# Fitting a nanobody to a methyltransferase surface

How can one binder satisfy both greasy side chains, which favor burial, and polar groups, which need new hydrogen bonds when they lose water? That was the problem posed by a patch of helices and loops on the putative ribosomal RNA large subunit methyltransferase H from Thermoplasmata. Every structure and binding change here was computed, not measured.

The target: MKITIISLGKLKENYFKAAQEDYLRRIEKFVNIEIVECERILNLDRFDFVAVLDERGKQMSSLEFAEFIRKLEIEGKKVCFIIGGWSGLEENIRKRADGIISLSKFTFPYQLARMILLEQIYRAFTIIRGIDYHK

The starting nanobody: QLQLVESGGGLVQPGGSLRLSCAASGFTISSSIMAWVRQPHGKGLEYIATIFPLPSFKYYSDSVKGRFTISRDNAKNTLYLQMNSLKPEDTAMYYCARLAWDSSGLQLYKGQGTQVTVSS

Folding the sequences together gives this model.
């Protein structure tokens, strides 16, 4: 299994970058993960499952998100999460997406939303592996 | 029952300082993403500060960065907001908030709020 996060924005400040690296290091103990920052998404064909993060998407509990991740792990899927919102994407990217996922009904500032996603992925793997973190 | 009780608001002159407290009960703040949000009169909610369960990371909005500090005392189950160099633009109702999962996903739970008024 591999998780790729595609972000259409950059982290502006060193403390966000340091926090991102801390989360990536923690998650890498469970799964191959990468973050790609780009101005335009060119091709998604290398992925088996593409999810767009958007407030209008399907909401999941932590247990449901963990089960979603666990199924993709068992199947050996290459998974992509796109941060940038549905309406801001080019039409060909929207057509390629397999689903829209919402972390919350509230819109978060962009840099905060990325950190929340990373914390959610970490939390999902702690649930899958039976690690005492999710309470 | 799950409660967030804010205190420490009041009237202060520009340039002054206040420390807000949020007493939490019914859950452990150290295992949750905790935040301070504010609502100026007649406007929407603004995220101003967030602290993650991994205590090396704190988020601040550009409007408060360098002036406000979020912190927590896990032993007292209490969240804090130290507000320095206050400006009239900081006048708002301030809410302590918890980001927590329920059956419908990640939800924002806020308390009743404490009023901060910055005026000459």
């Amino acid at each position: 299994m591999k998780i790729t996060i595609i972000s259409l924005g950059k982290l502006k400040e060193n403390y966000f970058k340091a926090a991102q690296e801390d989360y990536l290091r923690r998650i890498e103990k469970f799964v191959n993960i990468e973050i790609v920052e780009c101005e335009r998404i060119l091709n998604l064909d290398r992925f088996d499952f593409v999810a767009v993060l958007d407030e209008r998407g399907k909401q999941m509990s932590s247990l449901e998100f963990a089960e979603f991740i666990r199924k993709l792990e068992i199947e050996g899927k290459k998974v992509c999460f796109i941060i940038g919102g549905w309406s801001g994407l080019e039409e060909n990217i929207r057509k390629r997406a397999d689903g829209i996922i919402s972390l919350s009904k509230f819109t978060f500032p962009y840099q905060l939303a990325r950190m929340i996603l990373l914390e959610q992925i970490y939390r999902a793997f702690t649930i899958i592996r039976g690690i005492d973190y999710h309470k | 029952q799950l409660q967030l009780v804010e205190s420490g608001g009041g009237l202060v002159q520009p340039g002054g300082s206040l420390r807000l407290s949020c007493a939490a009960s019914g859950f452990t703040i150290s295992s949750s993403i905790m935040a301070w949000v504010r609502q100026p009169h007649g406007k929407g909610l603004e995220y101003i500060a967030t602290i993650f369960p991994l205590p090396s990371f704190k988020y601040y909005s550009d409007s408060v960065k360098g002036r406000f500090t979020i912190s927590r005392d896990n032993a007292k189950n209490t969240l804090y907001l130290q507000m320095n160099s206050l400006k009239p633009e900081d006048t708002a109702m301030y809410y302590c908030a918890r980001l927590a999962w329920d059956s419908s996903g990640l939800q924002l739970y806020k308390g009743q709020g404490t009023q901060v008024t910055v005026s000459s």

Numbering runs sequentially along each chain, without an antibody scheme. A script made each mutant from the best binder so far, the parent.

## 1. F57Y, K58N, S104V

The binder's F57 lay against target Y15, F16, A19 and M115. Its K58 grazed target Y15, and its S104 backbone hydrogen-bonded to target Q59.

My read of the prediction: probably a loss in affinity. Y57 touched only target A18 and A19, and V104 lost the hydrogen bond. Either change may have contributed.

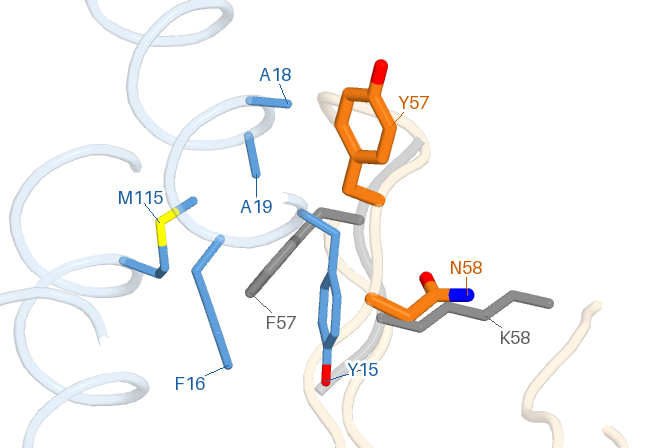
F57Y and K58N near target Y15, F16 and A19, with old side chains gray, new ones orange and target residues blue. The close-ups each come from a single predicted structure, whose polar contacts are dashed; the description keeps to bonds found in a majority of the models.

## 2. F52R, G105S

Binder F52 rested on the target's helical L112, M115, I116 and E119, while G105 skimmed the target's Q59–S61 loop.

My guess from the model was that this pair greatly weakened binding. No reliable pose emerged. Arginine's charge plausibly suited this largely hydrophobic patch poorly, despite the nearby glutamate.

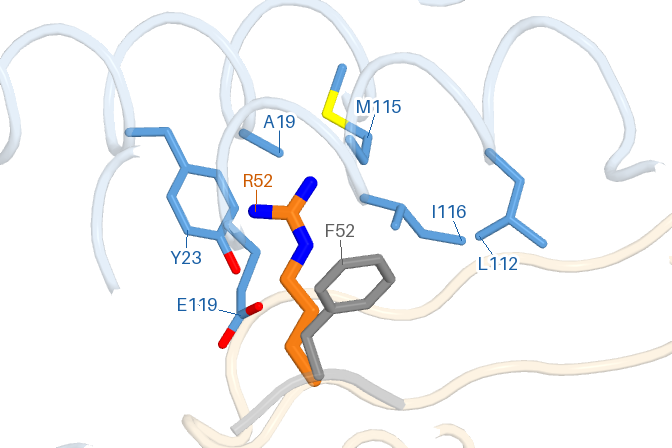
F52R overlaid on the parent's pose, near target L112, M115, I116 and E119.

## 3. I33M, F57I, S104H

Binder I33 touched target E119, F57 met the target's Y15 and F16 rings, and S104 bonded to target Q59.

With these substitutions, predicted affinity stayed roughly put. M33 made little contact, and I57 shifted to target A19, D22 and Y23. H104 kept the bond, which needed only its backbone.

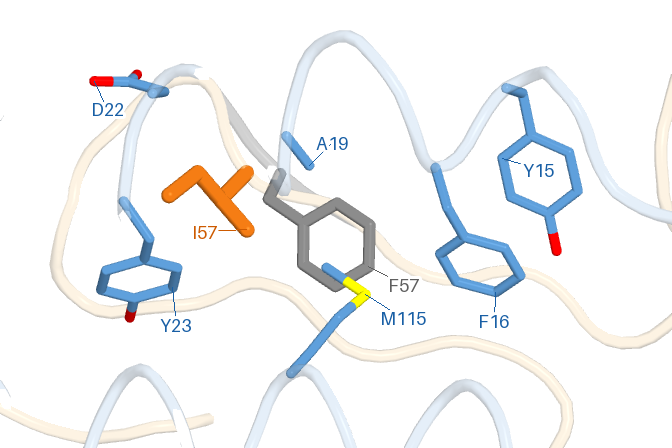
F57I among target Y15, F16, A19, D22 and Y23.

## 4. L54V, D102G

Binder L54 leaned on target Y23 and R26, whereas D102 hardly reached target S61.

I read this prediction as probably no real difference. V54 met target Y133 and made a backbone hydrogen bond to target Y23, perhaps compensating for its shorter reach.

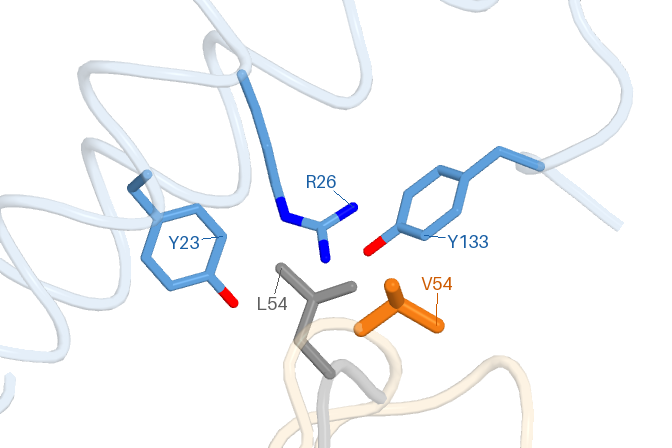
L54V beside target Y23, R26 and Y133.

## 5. F52L, S56V, Y59G

Binder F52 covered the helix around target M115, S56 had no steady partner, and Y59 lay against target F16, P109 and L112.

The model suggested that these substitutions weakened binding. L52 retained target M115 and I116 but lost L112 and E119, and G59 held nothing. Removing two rings probably left less hydrophobic surface buried.

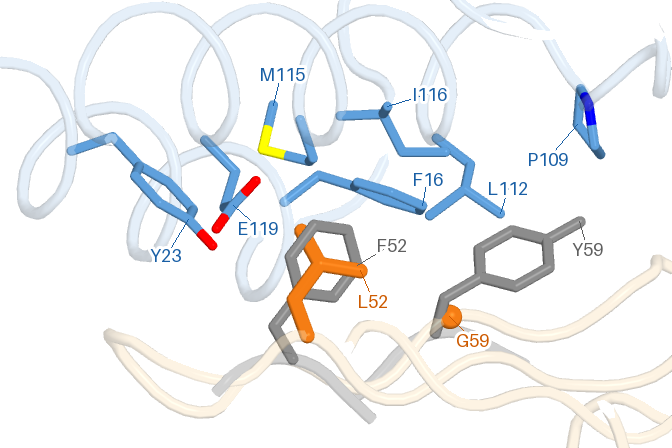
F52L and Y59G near target F16, P109, L112 and M115.

## 6. L54E, L106H, Q107H

Binder L54 touched target Y23 and R26. Its L106 packed against and hydrogen-bonded to target L103 and S104, and its Q107 grazed target Q59.

After these changes, computed affinity hardly moved. All three new residues made only glancing contact. Fresh packing elsewhere, including binder L45 on target F106, may have offset the losses.

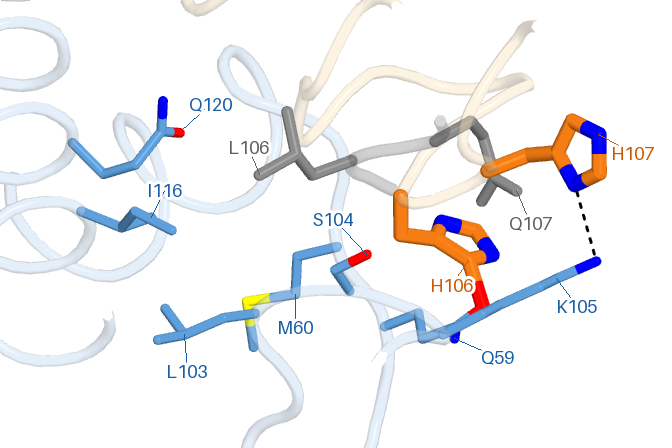
L106H and Q107H near target Q59, L103, S104 and K105.

## 7. F57A, W101F, G105V

Binder F57 sat by target Y15 and F16, and G105 brushed the target's Q59 loop. Binder W101 contacted target S61, S62 and R123 and hydrogen-bonded to Q120.

My read of the calculation: probably no real change. A57 touched only target Y23. F101 lacked tryptophan's ring NH, but new backbone bonds, from F101 to target S62 and binder S103 to target S61, possibly compensated.

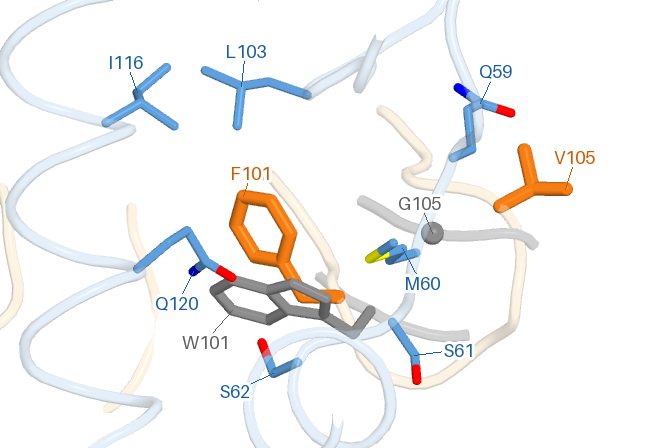
W101F and G105V near target Q59, S61, S62 and Q120.

## 8. W101Y, S104Y, L108D

The parent was still the starting design, with W101 bonded to target Q120, S104 bonded to target Q59, and L108 against target F106.

My guess from the prediction was that this trio strengthened binding, and it became the parent. Y101 spread across target Q59–S61 and S102–K105, hydrogen-bonding to S62 and the K105 backbone. D108 kept target F106 and bonded to target S104 and the K105 backbone, while Y104 had no steady partner. Hydroxyl and carboxylate groups likely suited these polar loops, though no substitution was tested alone.

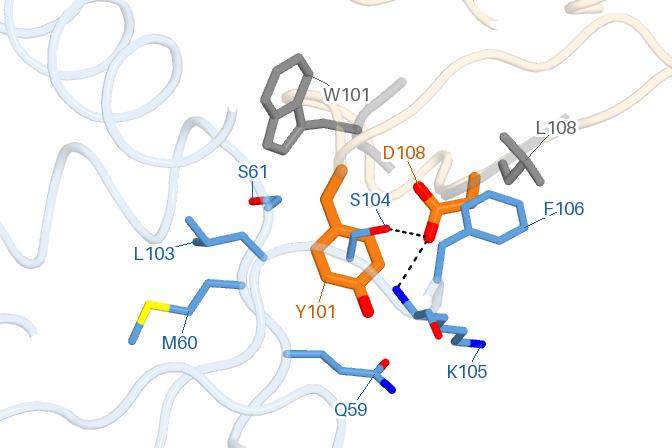
W101Y and L108D beside target Q59, S104, K105 and F106.

## 9. I33V, Y59K, S103I

In this parent, I33 touched target I116 and E119, and Y59 covered target F16, P109 and L112. Binder S103 nestled against target L63 and hydrogen-bonded to H134.

With these substitutions, expected affinity fell sharply. There was no dependable pose, but a charge among hydrophobic residues and the loss of serine's hydroxyl were both plausible costs.

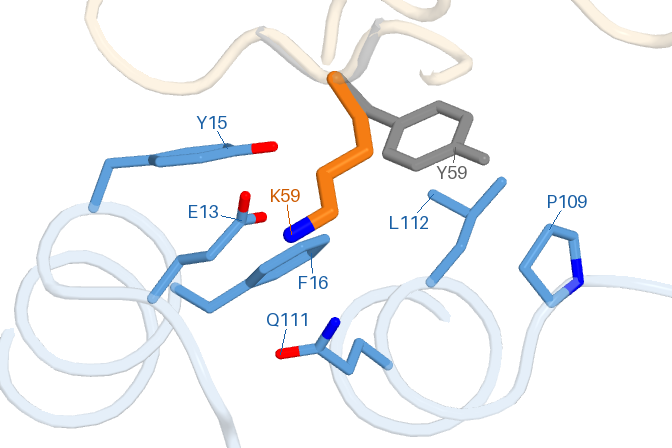
Y59K overlaid on the parent's pose, near target F16, P109 and L112.

## 10. P53L, Y59I

Binder P53 rested on target Y133, and Y59 on target F16, P109 and L112.

I read the prediction as probably a large loss in affinity. The model could not place the binder reliably. Losing proline may have loosened the loop, or branched isoleucine may have fitted poorly.

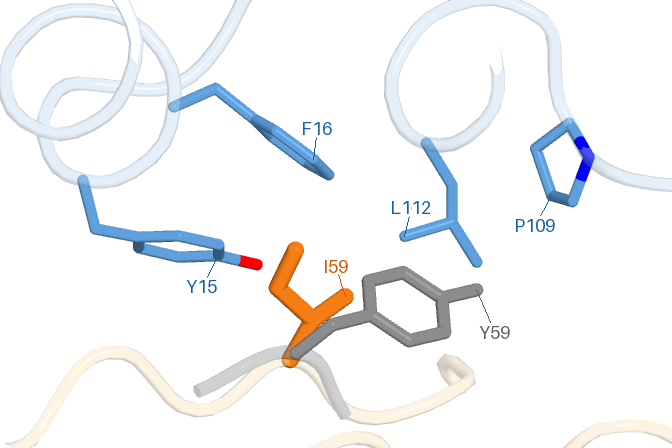
Y59I near target Y15, F16, P109 and L112.

## 11. K58L, S103Y

Binder K58 only brushed target Y15, while S103 engaged target L63 and H134.

Going by the model, I guessed that these substitutions weakened binding severely. The pose was unresolved. I suspected that tyrosine was too bulky for serine's place, although K58L could have contributed.

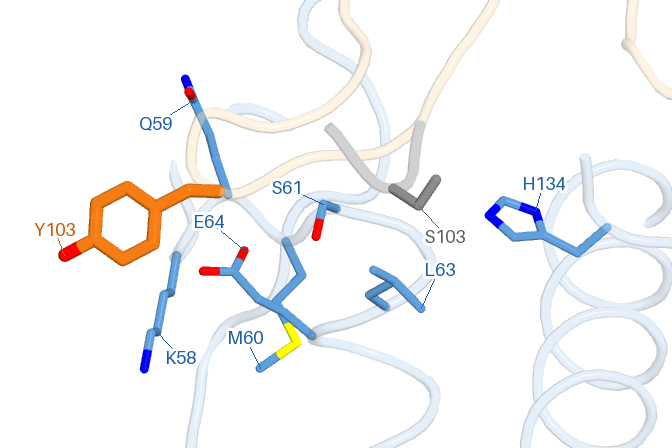
S103Y overlaid on the parent's pose, near target S61, L63 and H134.

## 12. P53S, F57S, S103D

Binder P53 touched target Y133, F57 lay along the target's Y15–A19 stretch and M115, and S103 bonded to target H134.

Here predicted affinity dropped steeply, with no trustworthy pose. The two serines probably sacrificed packing, and aspartate's charge may have been unwelcome beside target L63.

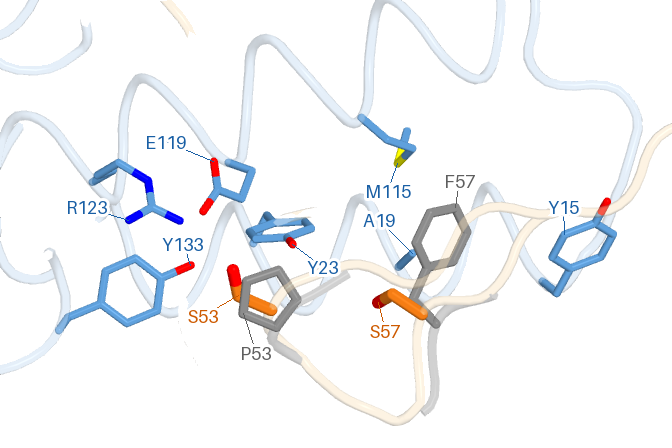
F57S and P53S overlaid on the parent's pose, near target Y15, A19, M115 and Y133.

## 13. F52Y, K58R

Binder F52 sat on target L112, M115, I116 and E119, and K58 scarcely met target Y15.

My read of the model: probably a major loss in affinity, conservative though both substitutions looked. No convincing pose remained to explain it. Burying an unpaired hydroxyl at position 52 was one possibility.

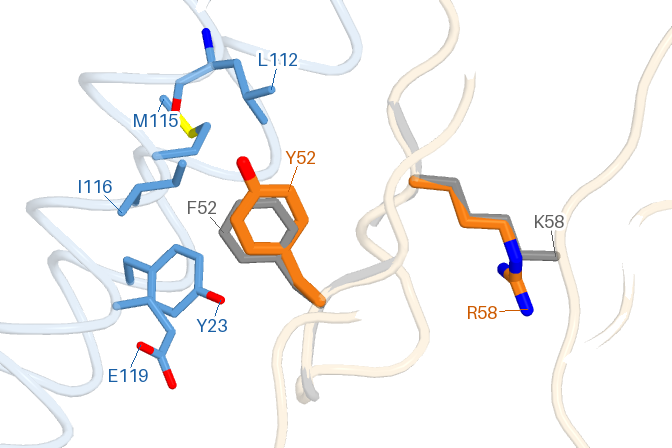
F52Y and K58R overlaid on the parent's pose, with target L112, M115, I116 and E119.

## 14. L99E, S103F

Binder L99 pressed against target F106 and F108, while S103 contacted target L63 and H134.

The calculation suggested that this pair weakened binding greatly, and it gave no secure pose. Glutamate likely disfavored the two aromatic rings, and phenylalanine could not replace serine's side-chain hydrogen bond.

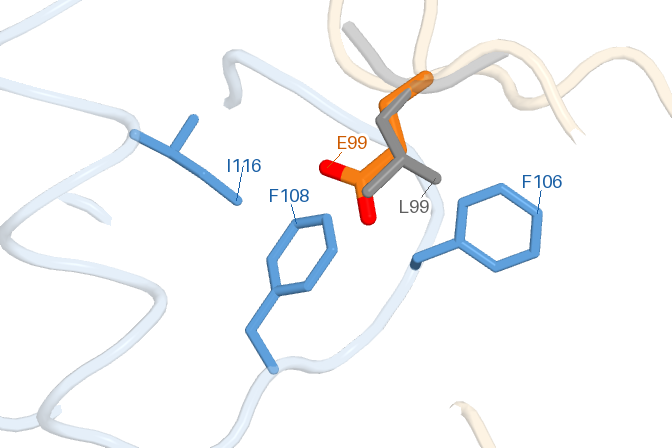
L99E overlaid on the parent's pose, near target F106, F108 and I116.

## 15. S32D, Y59M

Binder S32 grazed target R123, and Y59 lay on target F16, P109 and L112.

With this pair, predicted affinity increased, and the mutant became the parent. D32 still only grazed target R123. M59 kept target F16 and L112 and exchanged P109 for Y15 and M115. Flexible, nonpolar methionine may have followed this surface better than glycine, lysine or isoleucine, though S32D could share the credit. Elsewhere, binder A97 gained target F106, while binder Y47 lost F106 and F108.

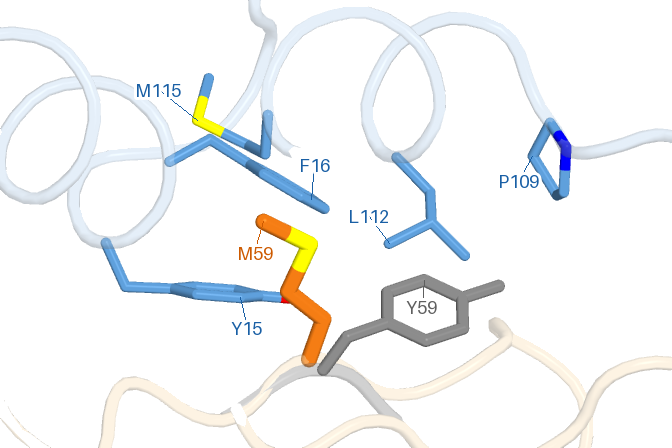
Y59M among target Y15, F16, P109, L112 and M115.

## 16. L54W, Y101L, Y104F

Binder L54 now touched target R26, Y122 and Y133, with a backbone bond to Y23. Binder Y101 hydrogen-bonded to target Q59 and S102, and Y104 lacked a steady partner.

My read of this prediction: probably a large loss in affinity. W54 lost target Y122 and Y133. L101 still packed widely and gained a backbone bond to target S62, but tyrosine's bonds vanished, as did binder S103's bond to target H134. Packing apparently could not replace that polar network, although tryptophan's bulk may also have hurt.

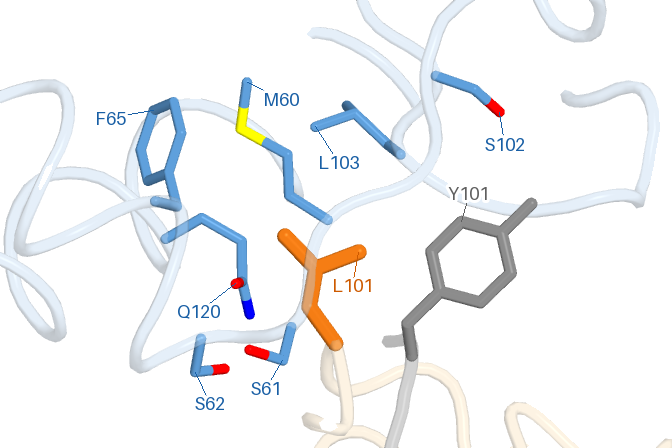
Y101L among target M60, S62, F65, S102 and Q120.

## What the target asked of a binder

The best design was mutant 15, carrying S32D, Y59M, W101Y, S104Y and L108D: QLQLVESGGGLVQPGGSLRLSCAASGFTISSDIMAWVRQPHGKGLEYIATIFPLPSFKMYSDSVKGRFTISRDNAKNTLYLQMNSLKPEDTAMYYCARLAYDSYGLQDYKGQGTQVTVSS

It was predicted to bind better than the start, with moderate confidence in its modelled interface.

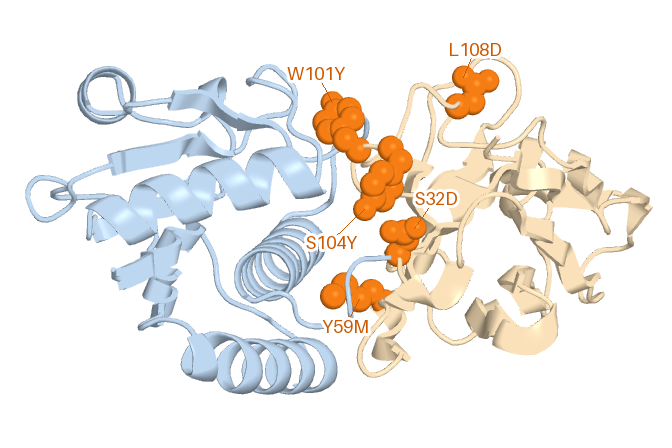
The final complex, with the target pale blue, the binder pale orange and substituted side chains as orange spheres.

Because substitutions always came in groups, each positional lesson was an inference. Against the target's hydrophobic surface, the predictions favored nonpolar binder residues of the appropriate shape: phenylalanine at 52 on target L112, M115 and I116, methionine at 59 beside target F16, and leucine at 99 on target F106 and F108. At the polar loops they favored hydrogen bonding, from tyrosine at binder position 101 and a small serine at 103. Binder positions 54 and 57 tolerated some smaller residues.

The predictions argued against charges at binder positions 52, 59 and 99, and against replacing the binder's F52, P53 or S103, since every mutant that did so fared worse.